# Reading a nanobody interface on ribonuclease VapC

Target, ribonuclease VapC from the Terrabacteria group: MIVTDASAVLDVLLHPSDVPALVERILTSGDAVAAPDLLDVEVLSVLRRWERRGEISARRGGQVLDDLQLLPIVRHPARPLVRAAWALRHTLTAYDAQYVALAKALSATLATTDGRMAKAARAAGVQAV

Starting binder, a nanobody: EVQLAESGGGLVEPGGSLRLSCAASGRTISDFTLGWGRQAPGKQRELVATILIRGGTLYVDSVKGRFTISRDNAKNTVYLQMNSLKPEDTAVYYCNAQGLDELGRIRQSWGQGTQVTVSS

Here is the predicted structure of the unmutated complex.
């Protein structure tokens, strides 16, 4: 079981050689990859920011969103995670804490390219890749 | 629903090549993520290559650099070029299509499969 954040899933879509464990898991077991519902909002936010900076075209951003919708990533609601995320508030933002809290709840490895998030996840007893 | 029909399997020597084709019907493939899975004897079926709606490709490490997935939306067909084949590649190969249903849920379709046997 792997929990992905926005950084890792964007690498699947744009730079898959950077996230080989997540690519392998997506291909070999569709139910083994999860994320909070927040994932879609965070990817949208990243793509909007990149477009405003001229780092991606509107057309390419839309293509990434189309592809994201068909990746076999199971979404989990945020509501059951709020108390676990609250417990992490001293080391993680609320939105990052949702990913770590979900990974803890599922006994999953966290896939992220964010080194600060990976370090905080490990401090909370979550394996990170 | 999309219907998928694979062809191009056969017996090949190690180091050889095969090209698999998958003809789709019932729906156009332009809105589907497409893939090839395989099922070896005694194993579960697993995807080995996927081509995204907009053309990005994903591969498992065991086939990366040897297999190439491609799609031709105008011909409603997806391909798998398999090079440098190994006995470990022996399996039934299945075409896969993933699309969204009317409720936004991912639905998969699989073909009936084509046998690839790498001798030795």
């Amino acid at each position: 079981m792997i929990v992905t954040d926005a950084s890792a899933v964007l690498d699947v879509l744009l730079h898959p050689s950077d996230v080989p464990a997540l690519v392998e898991r997506i291909l070999t077991s569709g139910d083994a990859v999860a994320a909070p519902d927040l994932l879609d909002v965070e990817v949208l936010s990243v793509l909007r920011r990149w477009e405003r900076r001229g780092e991606i075209s509107a057309r390419r951003g839309g293509q990434v969103l189309d592809d994201l919708q068909l990746l076999p990533i199971v979404r989990h609601p945020a509501r059951p995670l709020v108390r676990a995320a609250w417990a992490l508030r001293h080391t993680l933002t609320a939105y990052d804490a949702q990913y770590v809290a979900l990974a803890k709840a599922l006994s999953a490895t966290l896939a992220t390219t964010d080194g600060r998030m990976a370090k905080a996840a490990r401090a909370a007893g979550v394996q990170a890749v | 629903e999309v219907q998928l029909a694979e062809s191009g399997g056969g017996l090949v020597e190690p180091g050889g090549s095969l090209r698999l084709s998958c003809a789709a019907s019932g729906r156009t493939i332009s809105d589907f993520t497409l893939g090839w899975g395989r099922q070896a004897p005694g194993k579960q079926r697993e995807l080995v290559a996927t081509i995204l709606i907009r053309g990005g490709t994903l591969y498992v490490d065991s086939v990366k650099g040897r297999f190439t997935i491609s799609r031709d939306n105008a011909k409603n067909t997806v391909y798998l070029q398999m090079n440098s084949l190994k006995p470990e590649d022996t399996a039934v190969y299945y075409c896969n299509a993933q699309g969204l249903d009317e409720l936004g849920r991912i639905r998969q379709s699989w073909g009936q499969g084509t046998q690839v046997t790498v001798s030795s």

The site is a mostly helical surface of the target, where nonpolar Val12, Pro16, Val23, Leu27 and Leu70 lie among polar Glu24, Gln63, Asp66 and Asp67. The binder meets it with CDR2, CDR3 and part of its framework. Numbering is sequential along each chain, with no antibody scheme.

All structures and outcomes here are computed, and none is measured. Each design is compared with its parent, the best design up to that point.

## 1. Ile53 to Trp and Arg54 to Tyr

Both CDR2 residues hydrogen-bond through their backbones to the target's Asp67. Ile53 also rests on target Leu70, while Arg54 lies against Gln63 and forms a salt bridge with Asp66. What verdict would you give this pair?

Prediction: Strongly unfavourable. No reliable binding pose emerges, and either substitution could be responsible. The starting design remains the parent.

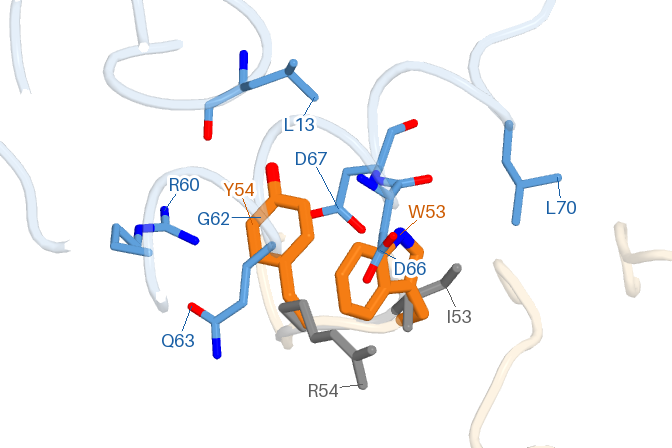
Ile53 to Trp and Arg54 to Tyr, overlaid on the parent's pose near target Gln63, Asp66 and Asp67, with old side chains gray, new ones orange and target residues blue. Each close-up shows one of several predicted models, with close polar atoms joined by dashes; the discussion ignores those that don't recur across predictions.

## 2. Asp31 to Leu and Leu100 to Phe

Asp31 in CDR1 grazes the target's Leu70, and Leu100 in CDR3 sits against Gln69 and Leu70. What happens to affinity when both change?

Prediction: Affinity falls sharply. The binder's placement becomes uncertain, so contacts cannot show which substitution matters. Neither is kept.

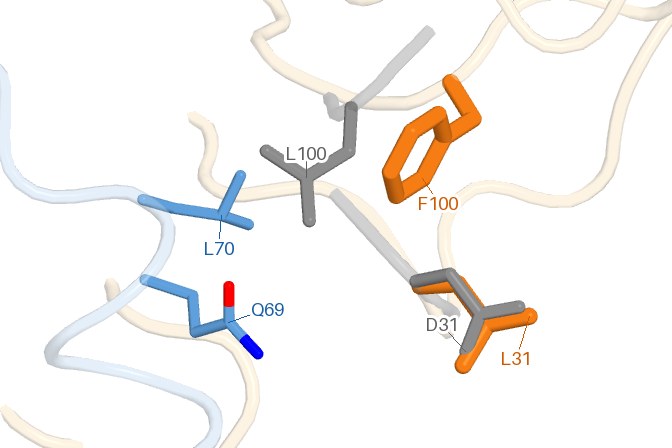
Asp31 to Leu and Leu100 to Phe, overlaid on the parent's pose beside target Gln69 and Leu70.

## 3. Leu100 to Thr

The binder's Leu100, resting on target Gln69 and Leu70, becomes smaller and more polar. Would swapping the parent for this variant improve binding?

Prediction: Yes, an improvement, and this becomes the parent. Thr100 only brushes Leu70. Binder Ile53 trades its packing on Leu70 for Asp67, Arg54 reaches target Leu14, and binder Leu47 loses a backbone hydrogen bond to Leu27. A smaller residue may let the binder settle differently.

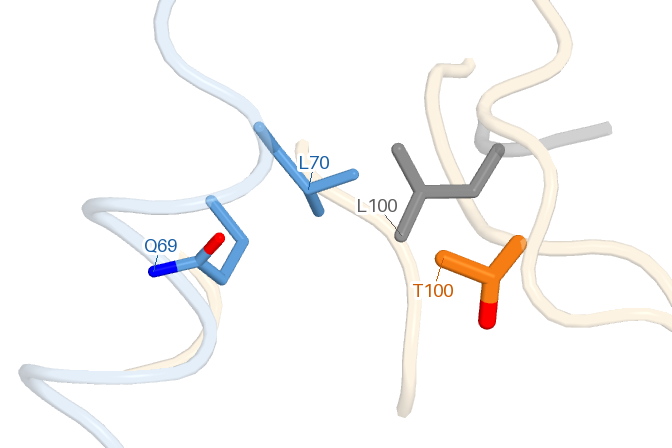
Leu100 to Thr beside target Gln69 and Leu70.

## 4. Gln98 to Gly

Gln98 in CDR3 hydrogen-bonds to the backbone of the target's Leu70. Is glycine an upgrade?

Prediction: No, a large downgrade, with no dependable pose. Removing the side chain probably leaves a gap and may loosen the loop. Gln98 stays.

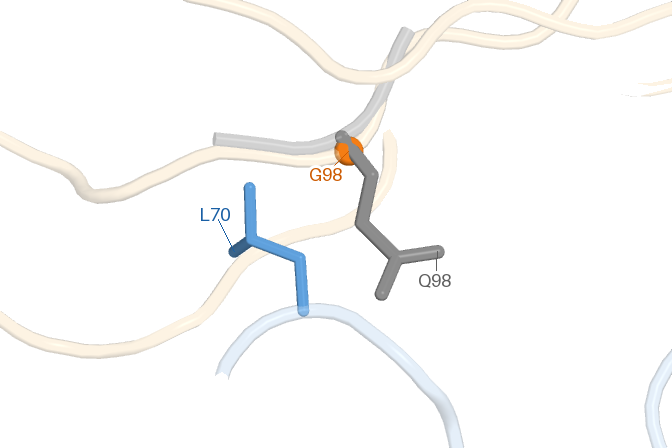
Gln98 to Gly beside target Leu70.

## 5. Tyr59 to Leu

Tyr59 in CDR2 makes only glancing contact with the target's Val23 and Leu27. Should you expect leucine to boost binding?

Prediction: No, expect a steep decline. The complex is no longer well defined, which such light contacts do not explain. Perhaps the tyrosine supports the binder's own structure. It is retained.

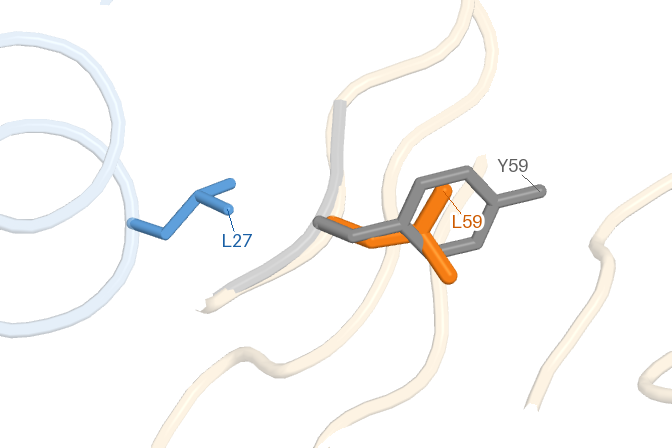
Tyr59 to Leu, overlaid on the parent's pose near target Leu27.

## 6. Leu52 to Arg

Leu52 in CDR2 lies against the target's Leu13 and Asp67. How would you judge arginine here?

Prediction: Very unfavourable, and no convincing pose is found. Arginine could in principle pair with Asp67, but its long, charged side chain may fit poorly beside Leu13. The parent stands.

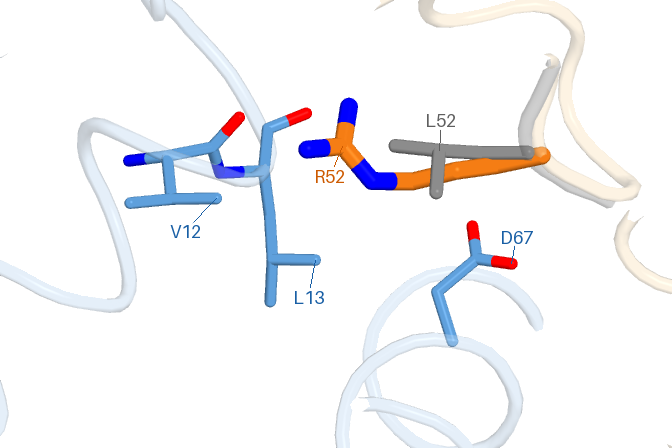
Leu52 to Arg, overlaid on the parent's pose near target Val12, Leu13 and Asp67.

## 7. Leu58 to Ile and Gly99 to Ala

Leu58 in CDR2 nestles among the target's Val12, Pro16, Val23 and Leu27, while Gly99 in CDR3 skims Leu70. What do these substitutions do to affinity?

Prediction: Affinity drops steeply, and the binder finds no clear placement. Isoleucine branches closer to the backbone and may suit this patch less well, but its effect cannot be separated from alanine's. Both are dropped.

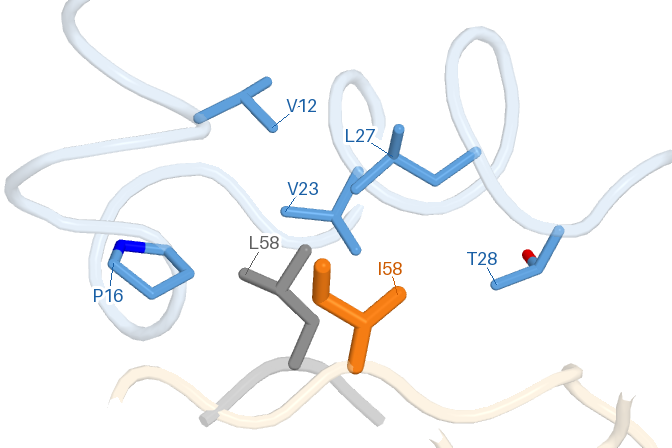
Leu58 to Ile among target Val12, Pro16, Val23 and Leu27.

## 8. Leu58 to Tyr

Now the binder's Leu58 changes alone, facing the same nonpolar patch on the target. Would tyrosine improve on the parent?

Prediction: No, a major setback, without a trustworthy pose. The ring may be too large, or its hydroxyl unwelcome among nonpolar neighbours. Leu58 stays.

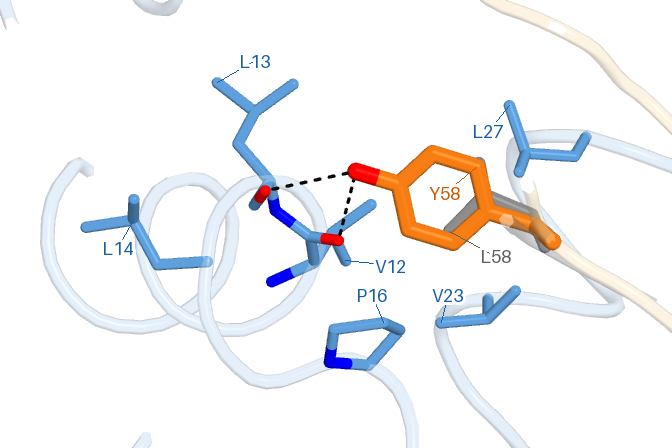
Leu58 to Tyr near target Val12, Pro16, Val23 and Leu27.

## 9. Leu58 to Phe

Phenylalanine offers the patch under binder Leu58 a ring without a hydroxyl. Is it an upgrade?

Prediction: No, a severe downgrade, and the pose is again unresolved. Since both rings fare badly, size and shape are likelier causes than polarity. The parent is unchanged.

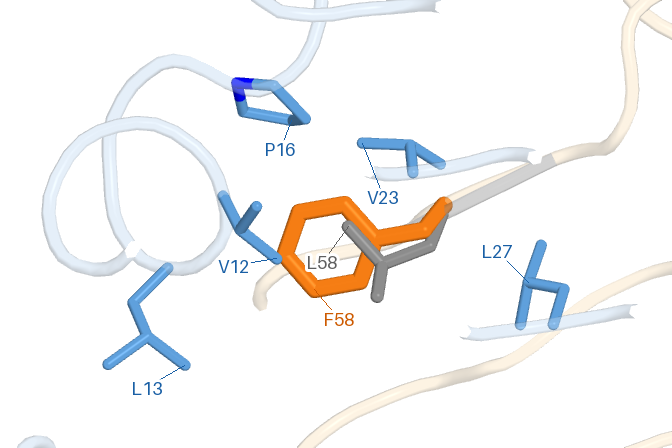
Leu58 to Phe, overlaid on the parent's pose near target Val12, Pro16, Val23 and Leu27.

## 10. Ile53 to Pro and Ile106 to Leu

The binder's Ile53 contacts target Asp66 and Asp67, with a backbone hydrogen bond to the latter. Ile106 in CDR3 leans on Leu70. Should you expect a boost from this pair?

Prediction: No, expect a large decline, with no credible pose. Proline lacks a backbone NH and could disrupt the bond to Asp67, though Leu106 may also contribute. Neither is carried forward.

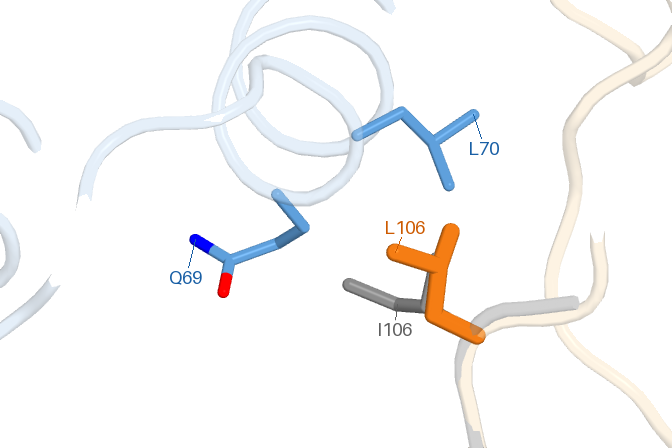
Ile106 to Leu, overlaid on the parent's pose beside target Gln69 and Leu70.

## 11. Leu52 to Phe

This substitution keeps binder position 52 nonpolar where it meets target Leu13 and Asp67. What is your verdict?

Prediction: Strongly unfavourable, leaving the binding arrangement in doubt. Arginine and phenylalanine are both larger than leucine, which suggests that space here is limited. Leu52 remains.

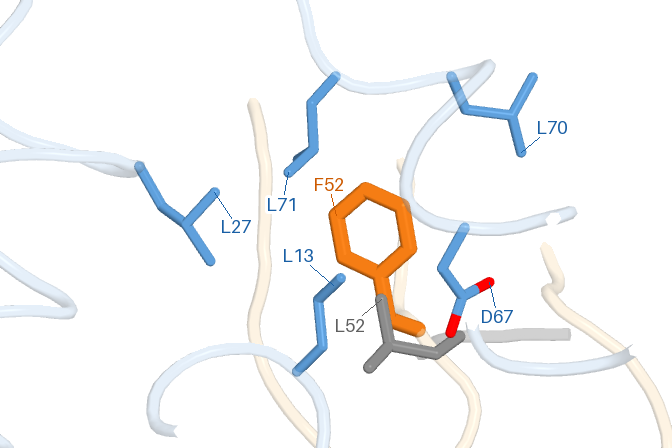
Leu52 to Phe near target Leu13, Leu27, Asp67 and Leu70.

## 12. Gly99 to Phe

The binder's Gly99 has only faint contact with target Leu70. What happens to affinity when it gains a ring?

Prediction: Affinity holds about steady, so the parent is kept. Phe99 still only grazes Leu70, although binder Thr33 now rests against that residue. This tolerance suggests, without proving, that Ile58 was the problem in design 7.

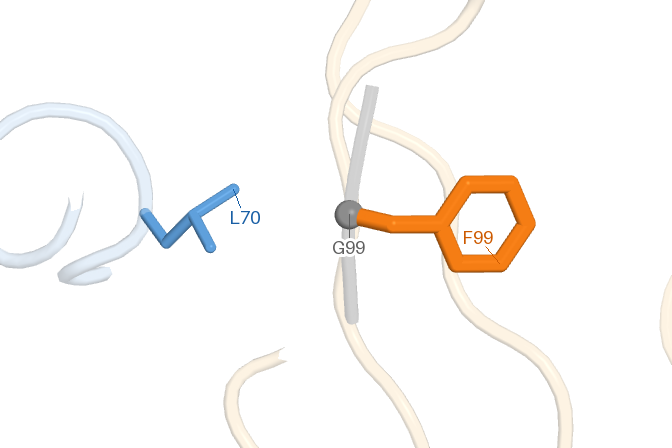
Gly99 to Phe beside target Leu70.

## 13. Arg54 to Tyr

In the current parent, Arg54 touches target Leu14 and Gln63, bonds through its backbone to Asp67, and sits near the like-charged Arg60. Would tyrosine alone improve binding?

Prediction: Yes, a large improvement, giving a new parent. Tyr54 packs against Leu14, Arg60, Gln63 and Val64, with backbone hydrogen bonds to Arg60 and Asp67. Binder Ile53 also reaches Gln63. The neutral ring probably relieves repulsion while covering more surface. This casts suspicion on Trp53 in design 1, although that design had a different parent.

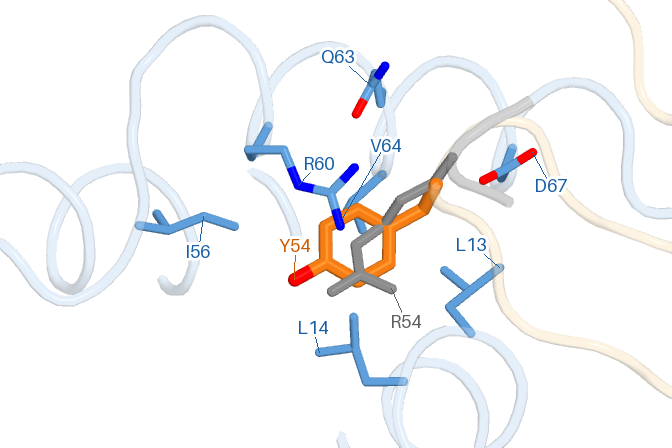
Arg54 to Tyr among target Leu14, Arg60, Gln63, Val64 and Asp67.

## 14. Ile53 to Lys and Tyr54 to Gln

The binder's Ile53 lies along target Gln63, Asp66 and Asp67, and Tyr54 covers Leu14, Arg60, Gln63 and Val64. Is this more polar pair an upgrade?

Prediction: No, a downgrade, and the parent stays. Lys53 forms a salt bridge with Asp66, and Gln54 hydrogen-bonds to Arg60 and the backbone of Leu13. However, position 53 stops packing on Gln63 and Asp67, and position 54 on Leu14 and Arg60. The new polar bonds apparently do not repay that loss.

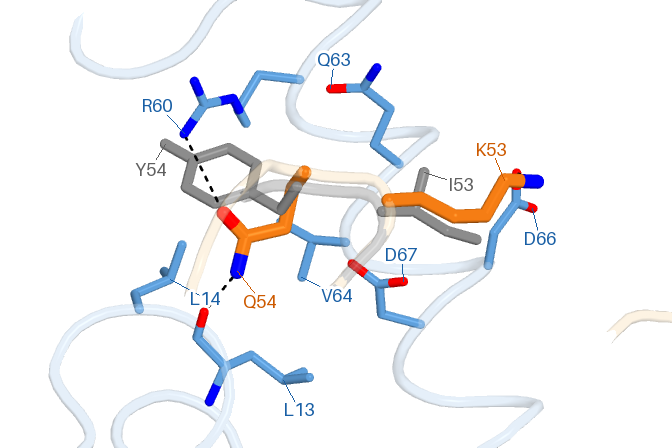
Ile53 to Lys and Tyr54 to Gln near target Leu13, Arg60, Asp66 and Asp67.

## 15. Ile53 to Phe and Tyr54 to Arg

Binder Ile53 and Tyr54 both rest on target Gln63 and bond through their backbones to Asp67. Should moving the ring to 53 and restoring arginine boost binding?

Prediction: No, expect a sharp decline, so both are discarded. The binder adopts a different pose, with Phe53 against Arg60, Gln63, Val64 and Asp67. Arg54 lies on Leu13, Leu14 and Pro16, bonding to the Leu14 backbone but no longer to Asp67. Renewed repulsion from Arg60 and the bulk of Phe53 may both contribute.

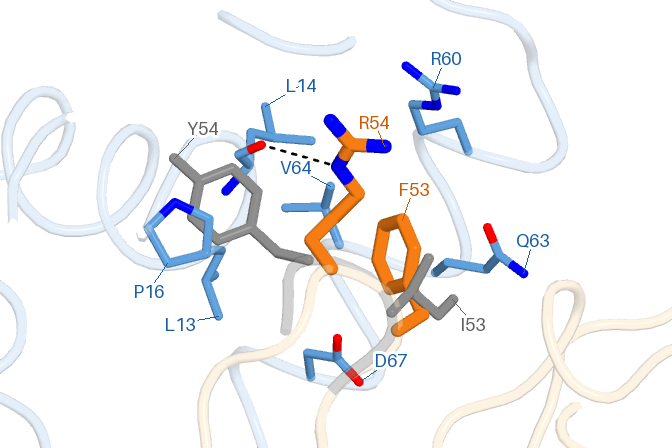
Ile53 to Phe and Tyr54 to Arg near target Leu14, Arg60, Gln63 and Asp67, with the old binder overlaid on the new pose.

## 16. Thr33 to Val and Gln98 to Val

Thr33 in CDR1 hydrogen-bonds to the target's Asp67, and Gln98 in CDR3 to the backbone of Leu70. What verdict would you give two valines?

Prediction: Favourable, and both are kept. Val33 packs against Asp67 and Leu70, and Val98 against Leu70. Nonpolar contact seems to outweigh the lost hydrogen bonds, though neither substitution can be credited alone. Glycine's poor result at 98 therefore probably reflects more than a missing hydrogen bond.

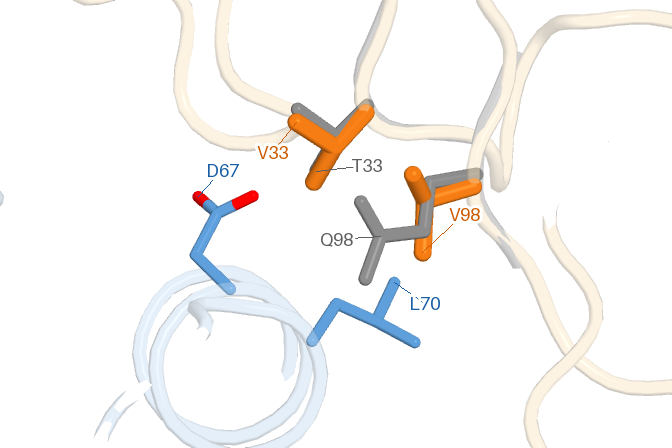
Thr33 to Val and Gln98 to Val beside target Asp67 and Leu70.

## What this target wants

Design 16 is the best overall, with a confidently modelled interface and far better predicted binding than the start. It carries Thr33 to Val, Arg54 to Tyr, Gln98 to Val and Leu100 to Thr.

Final sequence: EVQLAESGGGLVEPGGSLRLSCAASGRTISDFVLGWGRQAPGKQRELVATILIYGGTLYVDSVKGRFTISRDNAKNTVYLQMNSLKPEDTAVYYCNAVGTDELGRIRQSWGQGTQVTVSS

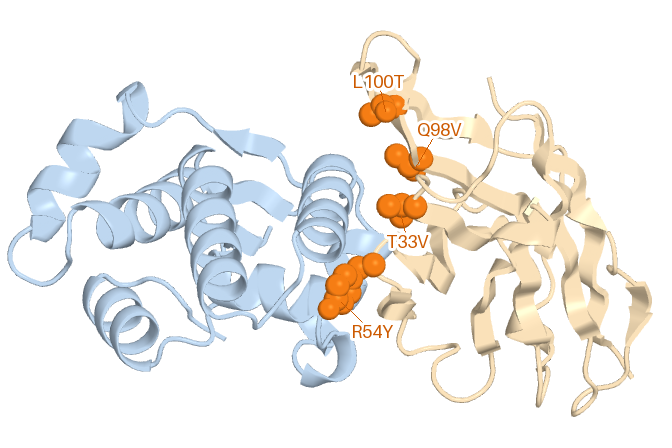
The final complex, with the target pale blue, the binder pale orange and side chains that differ from the start as orange spheres.

The predictions favor a CDR2 with closely fitting side chains: Leu52 against target Leu13, Leu58 in the patch of Val12, Pro16, Val23 and Leu27, and a neutral aromatic Tyr54 beside Arg60. Binder Ile53 and Tyr54 keep their backbone bonds to Asp67. Around target Leu70, the predictions favor aliphatic Val33, Val98 and Ile106, with a small residue at 100. Framework Leu47 and Val60 rest on target Leu27, though neither was varied.

They argue against enlarging binder positions 52 or 58, placing positive charge at 54, reducing 98 to glycine, replacing Tyr59 with leucine, and trading the packing at 53 and 54 for polar bonds.